User: The target is a bacterial polymerase nucleotidyl transferase domain-containing protein.

Target sequence: MDRARTLKLLREHMPTLTDEYGVRSLALFGSMSRDEARDDSDIDILVSFDGPATSARYFGAQFYLEDLLGHAVDLVTDKALRPELKVYVEREALSV

Starting nanobody sequence: QVQLVESGGALVQPGGSLRLSCAASGFTDGLYSGRWYRQAPGKEREWVAAIAPITGSPTYEDSVKGRFTISRDDARNTVYLQMNSLKPEDTAVYYCAAQTPGEDDDGTVTGIYVHWGQGTQVTVSS

Predicted starting complex, target first:
């Protein structure tokens, strides 16, 4: 799966992610955002929620995205992002 | 503290079936995402399947959809991978993994911890 197709799928499914899991925003980062993902690569996604990132919301969104994309999704919240990684991620992140 | 022990790996002919088990212990409230990964010789470890902690909803990597089934037995604290229609390219060490949330005081997920088993060998060869 390449970057353009991944972004298209994510954008098409944002209404469901919002309605079912309270997702406010998604962004791609990592190898997929650089269009360098291999077939066995995890897909790195930065997520924000419209309220607390509860376990139900987090795992619900993660599993929905994994089913949609057919690959493992490393779902990262803003709070989980260490300061030194935040600069790196913000440089390459592609908003959905 | 958390331990994952895989079993069920074997040598099997193409087209055959195997059932892998992952016995989990040390989880305090059972809120984990059970997952299977595999690593073939000379390759990076790849995700195979996952099962959601609450709903039990399964997800699969595209190459195994329709052939593999992940399930769990909460009473035995065990996750299973039923593998049917096995192919030589399924040959790998299969690892069980569990994702647990790191939560703050209000239950907000602040991070994810991944726990790994030691692996079980599956060989598909005629």
């Amino acid at each position: 799966m390449d970057r353009a197709r991944t972004l298209k799928l994510l954008r098409e499914h944002m209404p469901t992610l919002t309605d079912e899991y309270g997702v406010r925003s998604l962004a791609l980062f990592g190898s997929m955002s650089r269009d360098e993902a291999r077939d066995d690569s995890d897909i790195d996604i930065l997520v924000s929620f419209d309220g607390p990132a509860t376990s139900a919301r987090y795992f619900g969104a993660q599993f929905y995205l994994e089913d949609l994309l057919g690959h493992a999704v490393d779902l990262v919240t803003d709070k989980a992002l260490r300061p030194e990684l935040k600069v790196y991620v913000e440089r390459e992140a592609l908003s959905v | 503290q958390v331990q994952l022990v895989e079993s069920g790996g074997a040598l099997v002919q193409p087209g055959g079936s195997l059932r892998l088990s992952c016995a989990a212990s040390g989880f305090t409230d059972g809120l984990y995402s059970g997952r299977w990964y595999r690593q073939a010789p000379g390759k990076e470890r790849e995700w195979v399947a996952a099962i959601a902690p609450i709903t039990g909803s399964p997800t699969y990597e595209d190459s195994v959809k329709g052939r593999f089934t992940i399930s769990r037995d909460d009473a035995r604290n065990t996750v299973y991978l039923q593998m049917n229609s096995l192919k030589p390219e399924d040959t790998a060490v299969y690892y069980c993994a569990a994702q647990t949330p790191g939560e703050d005081d209000d239950g907000t997920v602040t991070g994810i911890y991944v726990h790994w088993g030691q692996g079980t060998q599956v060989t598909v060869s005629s």

Advisor: Every structure and binding change discussed here is computed rather than measured.

User: Is arginine in place of the binder's Ser57 a neutral change as far as binding goes?

Advisor: No, it's predicted to be beneficial. In CDR2, serine only grazes the target's Phe63. Arginine rests against that ring, hydrogen-bonds to target Tyr21 and forms a salt bridge with target Asp67. Binder Thr59 also gains a hydrogen bond to target Glu66. A long side chain with a positive tip seems to suit this aromatic patch and its acidic edge. This design becomes the incumbent.

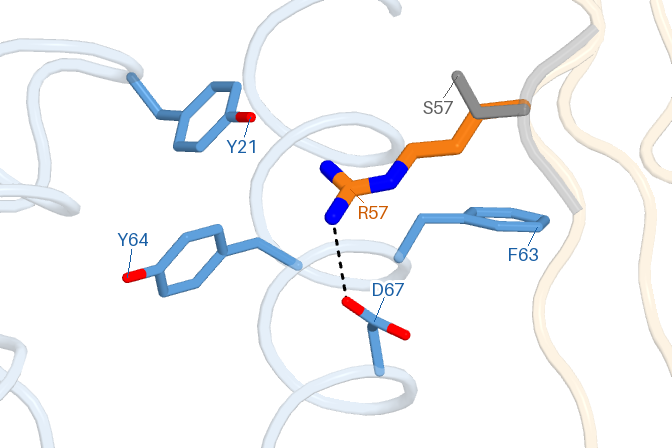
Arginine (orange) in place of binder Ser57 (gray), with target Tyr21, Phe63, Tyr64 and Asp67 in blue. In every panel, a dashed line is a polar contact in that particular model; the text follows the consensus of the predictions, so the two can differ.

User: Up, down, or flat: binding with glycine in place of the binder's Asp106?

Advisor: Flat, by prediction. Neither residue keeps a steady contact with the target from this CDR3 position, so removing the charge probably costs the interface little. The incumbent keeps Asp106.

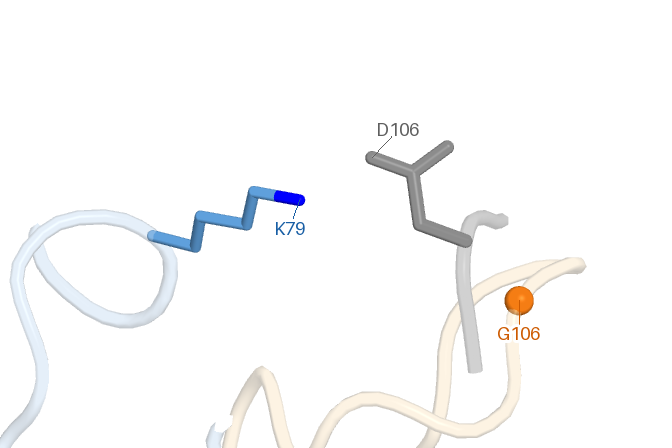
Glycine in place of binder Asp106, with target Lys79.

User: I'm thinking about tyrosine in place of Arg57 and aspartate in place of Ile112 for the binder. Worth it?

Advisor: Probably not; binding is predicted to fall sharply. Arg57's salt bridge is removed, and in CDR3 a charge replaces the isoleucine that lies against target Tyr58 and Phe59. Burying aspartate beside those rings could be costly, but the variant has no reliable placement, and this trial cannot separate the mutations. Neither is kept.

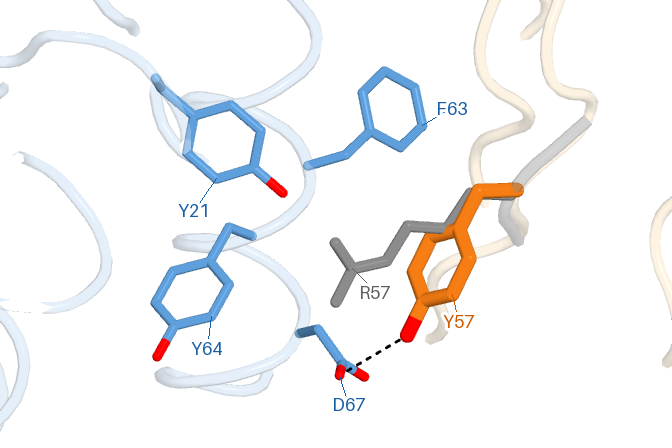
Tyrosine in place of binder Arg57, with target Tyr21, Phe63, Tyr64 and Asp67.

User: Is phenylalanine in place of the binder's Thr108 neutral for binding?

Advisor: Yes, it's predicted to be neutral. This CDR3 threonine touches target Ala53, and phenylalanine extends to Pro52 and Thr54 on the same target loop. Covering more of that loop brings no evident benefit, so the incumbent stands.

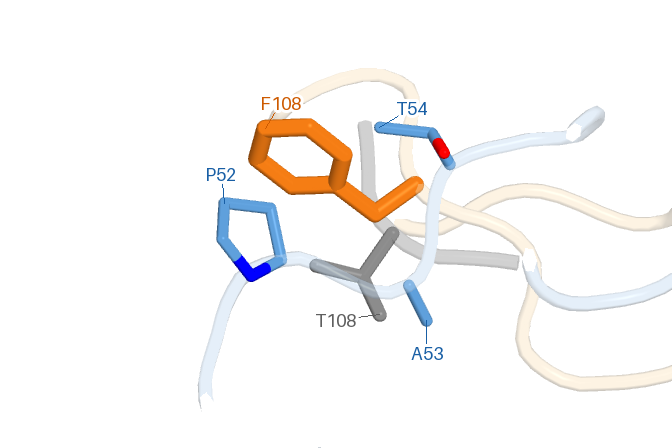
Phenylalanine in place of binder Thr108, with target Pro52, Ala53 and Thr54.

User: Up, down, or flat: leucine in place of Ala50 and asparagine in place of Thr110 in the binder?

Advisor: Predicted binding is far down. Ala50 in CDR2 sits against target Phe63, and Thr110 in CDR3 against target Lys79. Leucine might crowd the ring, or asparagine might fit the lysine poorly. With no dependable model of the complex, both remain guesses, and the pair is dropped.

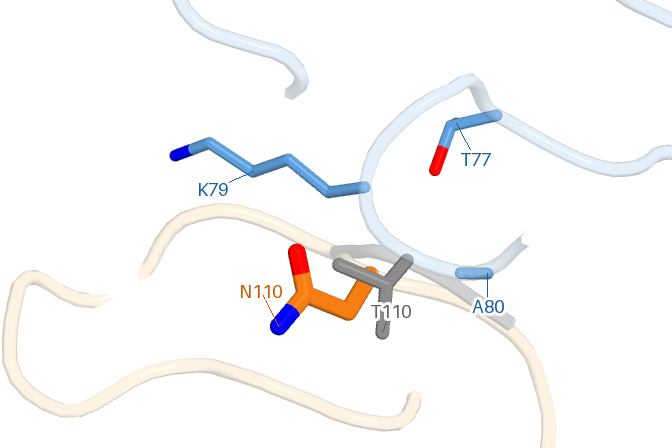
Asparagine in place of binder Thr110, with target Thr77, Lys79 and Ala80.

User: Would glutamine in place of Arg35 and leucine in place of Pro53 be worthwhile for the binder?

Advisor: Probably not; a large loss of binding is expected. In the incumbent, Arg35 in CDR1 forms a salt bridge with target Glu66, and Pro53 in CDR2 meets target Phe59. Glutamine lacks the charge, while leucine adds bulk and loosens the backbone. Either could explain why the variant finds no convincing position. The incumbent stays.

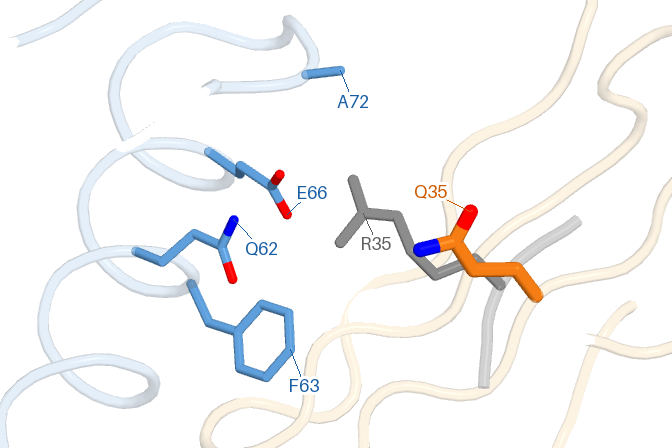
Glutamine in place of binder Arg35, with target Gln62, Phe63, Glu66 and Ala72.

User: Is it neutral to give the binder tyrosine in place of Arg57 and leucine in place of Thr108?

Advisor: Yes, predicted binding is about the same. Tyrosine gives up the salt bridge and the bond to target Tyr21, but touches target Phe63 and hydrogen-bonds to Asp67. Leucine covers target Pro52, Ala53 and Thr54, and the binder's framework Glu46 now meets target Asp40. Gains may be offsetting losses. Since Tyr57 is tolerated here, Asp112 looks the likelier cause of that earlier pair's collapse. The incumbent is unchanged.

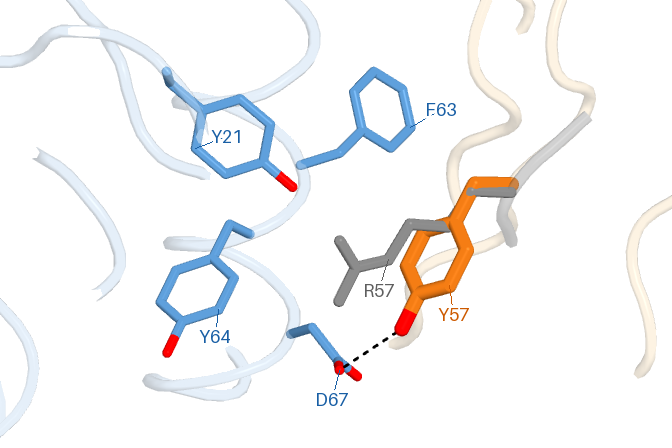
Tyrosine in place of binder Arg57, with target Tyr21, Phe63, Tyr64 and Asp67.

User: Up, down, or flat: binding with leucine in place of the binder's Ile112?

Advisor: Flat, as modelled. Both lie against target Tyr58 and Phe59, suggesting that these rings accept a hydrophobic side chain of the same size with different branching. Ile112 stays.

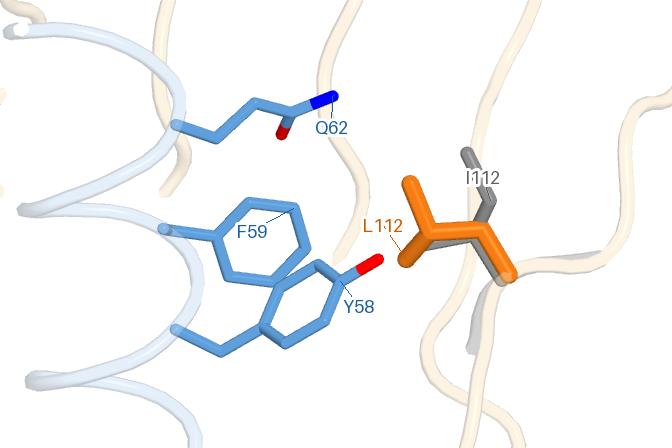
Leucine in place of binder Ile112, with target Tyr58, Phe59 and Gln62.

User: What about valine in place of Ala52 and isoleucine in place of Pro53 for the binder? Worth it?

Advisor: Probably not; predicted binding drops steeply. These compact CDR2 residues meet target Phe63 and Phe59 respectively, one helical turn apart. Larger, branched side chains may hold the loop away from that helix, though the variant's placement is too uncertain to show it. Neither mutation is carried forward.

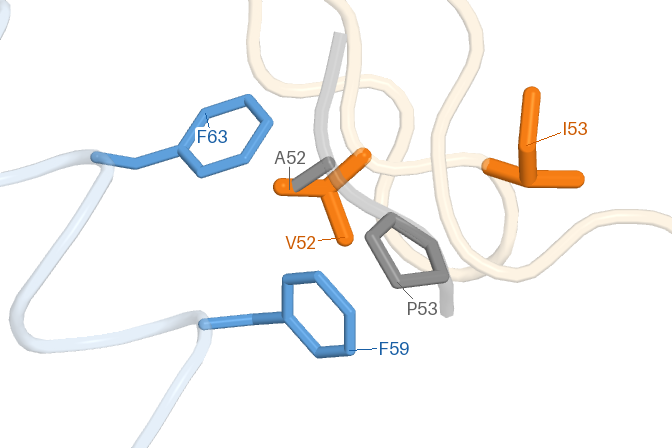
Valine in place of binder Ala52 and isoleucine in place of Pro53, with target Phe59 and Phe63.

User: Is threonine in place of the binder's Arg57 a neutral change?

Advisor: No, it's predicted to be detrimental. Threonine merely brushes target Phe63 and loses the links to Tyr21 and Asp67, while binder Thr59 loses its hydrogen bond to target Glu66. Like serine, it is uncharged and seems too short for this site. Arg57 stays.

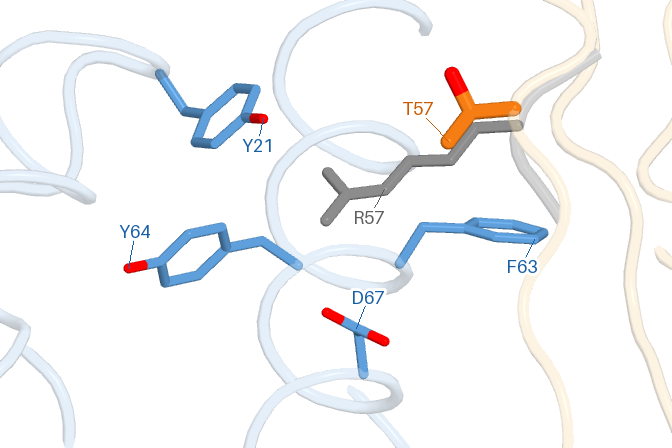
Threonine in place of binder Arg57, with target Tyr21, Phe63, Tyr64 and Asp67.

User: Up, down, or flat: alanine in place of Ser33 and glutamate in place of Thr108 in the binder?

Advisor: Up, by prediction. Alanine in CDR1 keeps serine's contacts with target Phe59 and Phe63, and shedding the hydroxyl may suit those nonpolar rings. Glutamate trades contact with target Ala53 for Pro52 and adds a salt bridge to target Lys79. Either or both could account for the gain, and both enter the new incumbent.

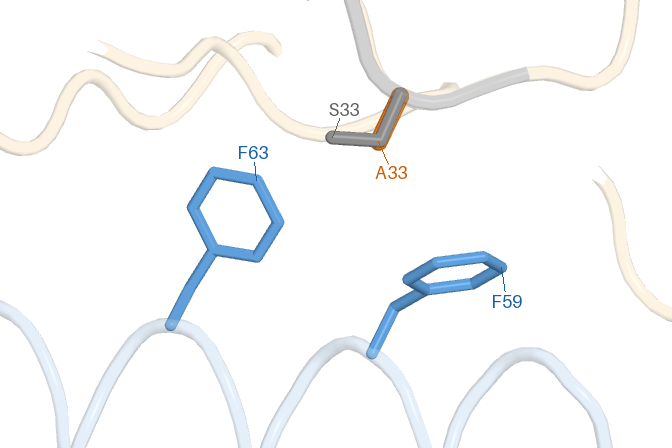
Alanine in place of binder Ser33, with target Phe59 and Phe63.

User: I'm thinking about glutamate in place of Arg57 for the binder. Worth it?

Advisor: Probably not; binding is predicted to fall. The bonds to target Tyr21 and Asp67 vanish, leaving only a glancing contact with Phe63. A negative side chain cannot form a salt bridge with Asp67 and may be repelled. Binder Glu44 no longer sits near the like-charged target Asp40, but any relief appears insufficient. The incumbent holds.

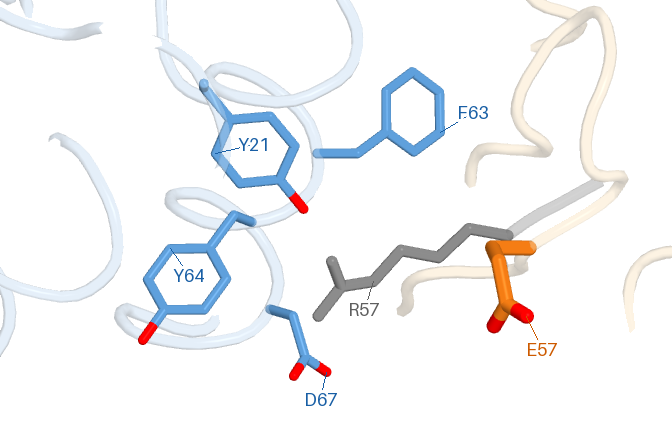
Glutamate in place of binder Arg57, with target Tyr21, Phe63, Tyr64 and Asp67.

User: Is tyrosine in place of the binder's Thr59 neutral for binding?

Advisor: No, it's predicted to be highly detrimental. This CDR2 threonine nestles among target Phe63, Glu66 and Asp67, hydrogen-bonding to Glu66. Tyrosine also has a hydroxyl, but on a ring that is probably too large for the space. No trustworthy bound arrangement emerges, and Thr59 stays.

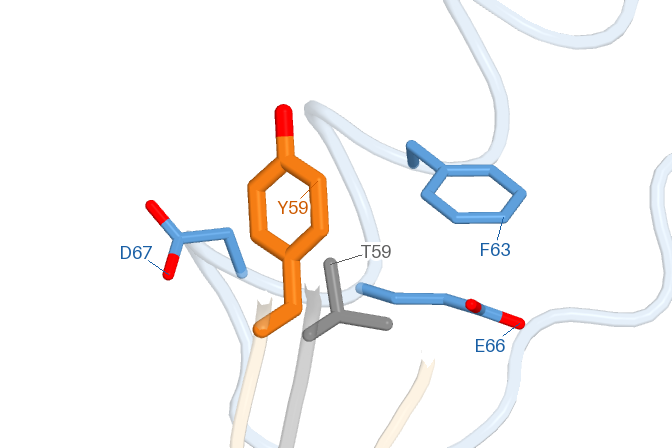
Tyrosine in place of binder Thr59, with target Phe63, Glu66 and Asp67.

User: Up, down, or flat: asparagine in place of Leu31 and glutamate in place of Gly102 in the binder?

Advisor: Predicted binding is up. Leucine in CDR1 hardly reaches target Ser55, whereas asparagine's amide hydrogen-bonds to it. Position 102 in CDR3 has no lasting target contact before or after. Elsewhere in that loop, Pro101 gains contact with target Ser55, Glu108 settles against target Lys79, and Val109 gains a backbone hydrogen bond to target Thr77. The new polar pairing is a plausible cause, but Glu102 could help by shaping the loop. Both join the incumbent.

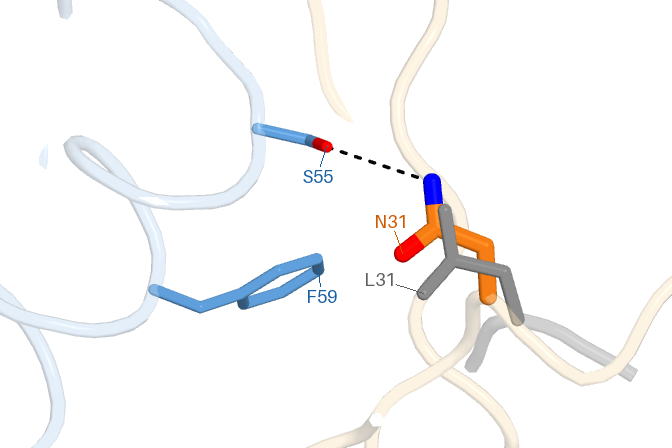
Asparagine in place of binder Leu31, with target Ser55 and Phe59.

User: Would leucine in place of Ala33 and glycine in place of Pro53 be worthwhile for the binder?

Advisor: Probably not; much weaker binding is predicted. Both positions lose contact with target Phe59, and position 33 also leaves target Phe63. The CDR3 contacts just gained disappear, although binder Thr110 picks up target Ala80. Crowding by leucine, flexibility from glycine or both may shift the binder. Neither is kept.

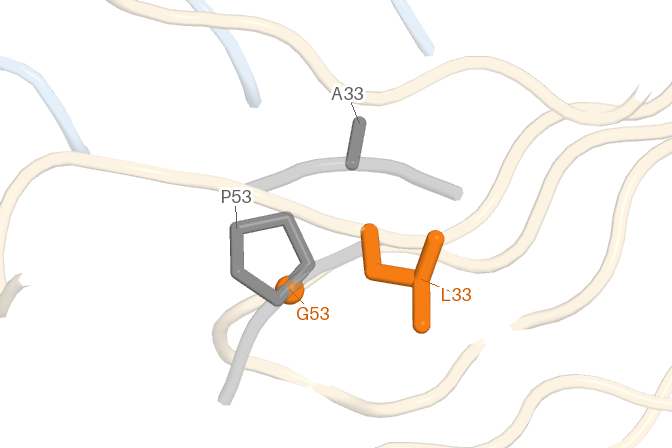
Leucine in place of binder Ala33 and glycine in place of Pro53, with the old binder laid onto the new pose and no target residue close enough to draw.

User: Is it neutral to give the binder threonine in place of Glu108 and valine in place of Ile112?

Advisor: No, it's expected to be detrimental. Threonine returns to target Ala53 and forfeits the salt bridge with Lys79, while the smaller valine still touches target Tyr58. Binder Gln99, Pro101 and Val109 lose their links to target Gln62, Ser55 and Thr77 respectively. CDR3 seems to sit less snugly, and either mutation could be responsible. The incumbent stands.

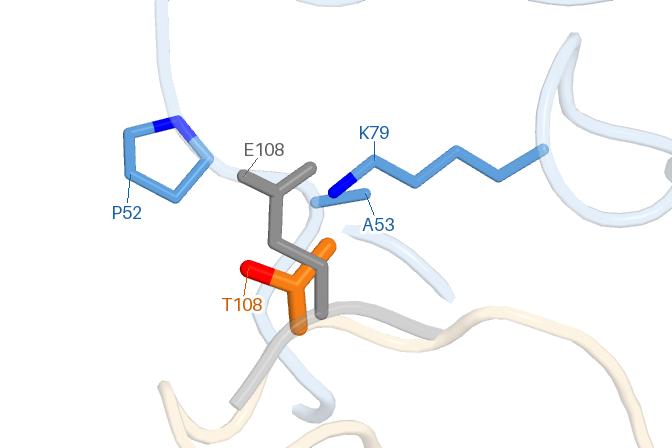
Threonine in place of binder Glu108, with target Pro52, Ala53 and Lys79.

User: Up, down, or flat: tyrosine in place of Arg57 and arginine in place of Gln99 in the binder?

Advisor: Far down, as modelled. Tyrosine makes only a hydrogen bond to target Asp67. In CDR3, arginine preserves glutamine's hydrogen bond to target Gln62 but loses its contact with Phe59. Both positions thus give up aromatic packing, which may contribute to the drop. The pair is set aside.

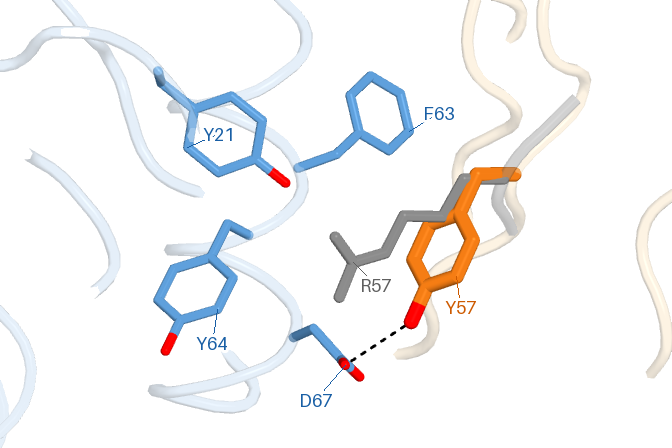
Tyrosine in place of binder Arg57, with target Tyr21, Phe63, Tyr64 and Asp67.

User: What about tyrosine in place of the binder's Arg57 on its own? Worth it?

Advisor: Probably not; binding is predicted to fall. Tyrosine touches target Phe63 and hydrogen-bonds to Asp67, but that apparently cannot replace the salt bridge and the bond to target Tyr21. Its neutral showing alongside Leu108 may reflect that partner or the earlier incumbent. The loss is smaller than in the previous trial, implying that Arg99 adds harm there. Arg57 stays.

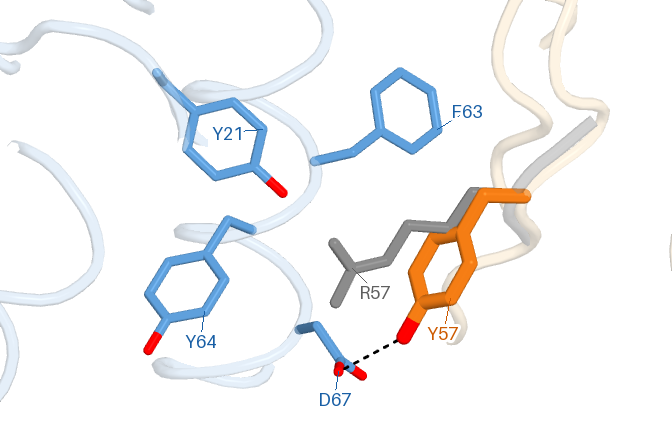
Tyrosine in place of binder Arg57, with target Tyr21, Phe63, Tyr64 and Asp67.

User: Is glutamine in place of the binder's Pro101 a neutral change?

Advisor: No, it's predicted to be detrimental. This CDR3 proline rests on target Ser55 and Phe59; glutamine hydrogen-bonds to the first and still touches the second. Binder Arg35 and Glu103 gain hydrogen bonds to target Gln62 and Ser55 respectively, while binder Val109 loses its backbone bond to target Thr77. The contacts don't readily explain the decline; proline's rigidity may help hold the loop in shape. Pro101 stays.

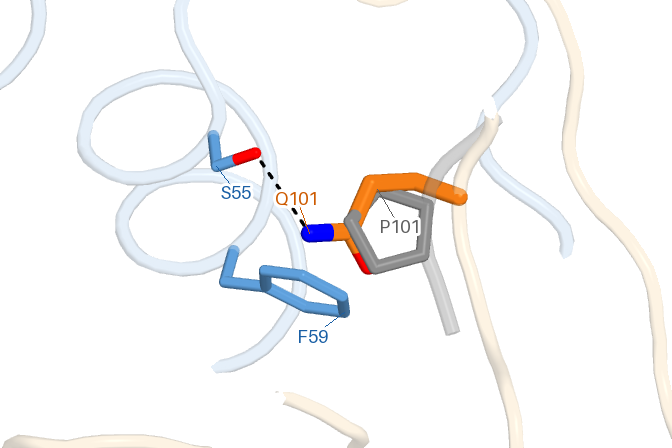
Glutamine in place of binder Pro101, with target Ser55 and Phe59.

User: Which design comes out best overall?

Advisor: The incumbent carrying Asn31, Ala33, Arg57, Glu102 and Glu108. Its predicted binding is far better than the starting design's, with moderate confidence in the modelled interface.

Its sequence: QVQLVESGGALVQPGGSLRLSCAASGFTDGNYAGRWYRQAPGKEREWVAAIAPITGRPTYEDSVKGRFTISRDDARNTVYLQMNSLKPEDTAVYYCAAQTPEEDDDGEVTGIYVHWGQGTQVTVSS

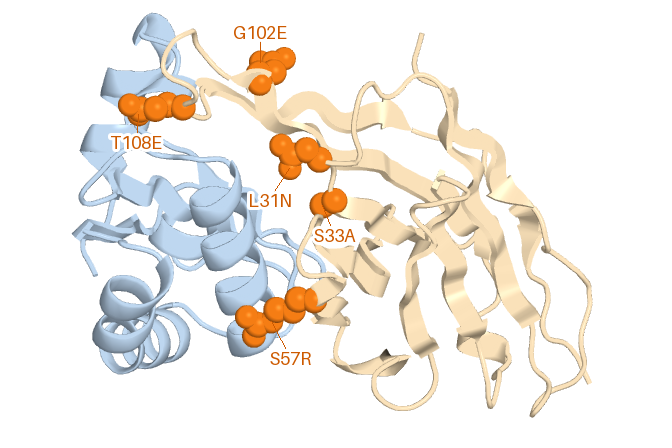
The whole final complex, with the target pale blue, the binder pale orange and the side chains that differ from the start as orange spheres.

User: What does this target want from a binder?

Advisor: The predictions favor compact residues against the target helix bearing Phe59 and Phe63: binder Ala33, Ala50, Ala52, Pro53 and Thr59. Every variant that puts a bulkier residue there fares far worse, though only position 59 is enlarged on its own.

Around that patch, they favor complementary charges. The best supported is binder Arg57 facing target Asp67, where serine, threonine, glutamate and tyrosine each do worse as the sole difference. Binder Arg35 pairs with target Glu66, and binder Asp104 and Glu108 with target Lys79. Binder Asn31 and Gln99 offer amides to target Ser55 and Gln62, while the binder's framework Trp47 covers target Glu66, His71 and Ala72.

In CDR3, the favored design has proline at 101, Val109 bonded backbone to backbone with target Ala53, and a hydrophobic residue at 112 against target Tyr58, where isoleucine and leucine fare alike. Extra hydrophobic bulk at 108 shows no clear benefit. The predictions argue against crowding the aromatic patch, surrendering salt bridges, placing arginine at 99 and, less certainly, putting a charge at 112.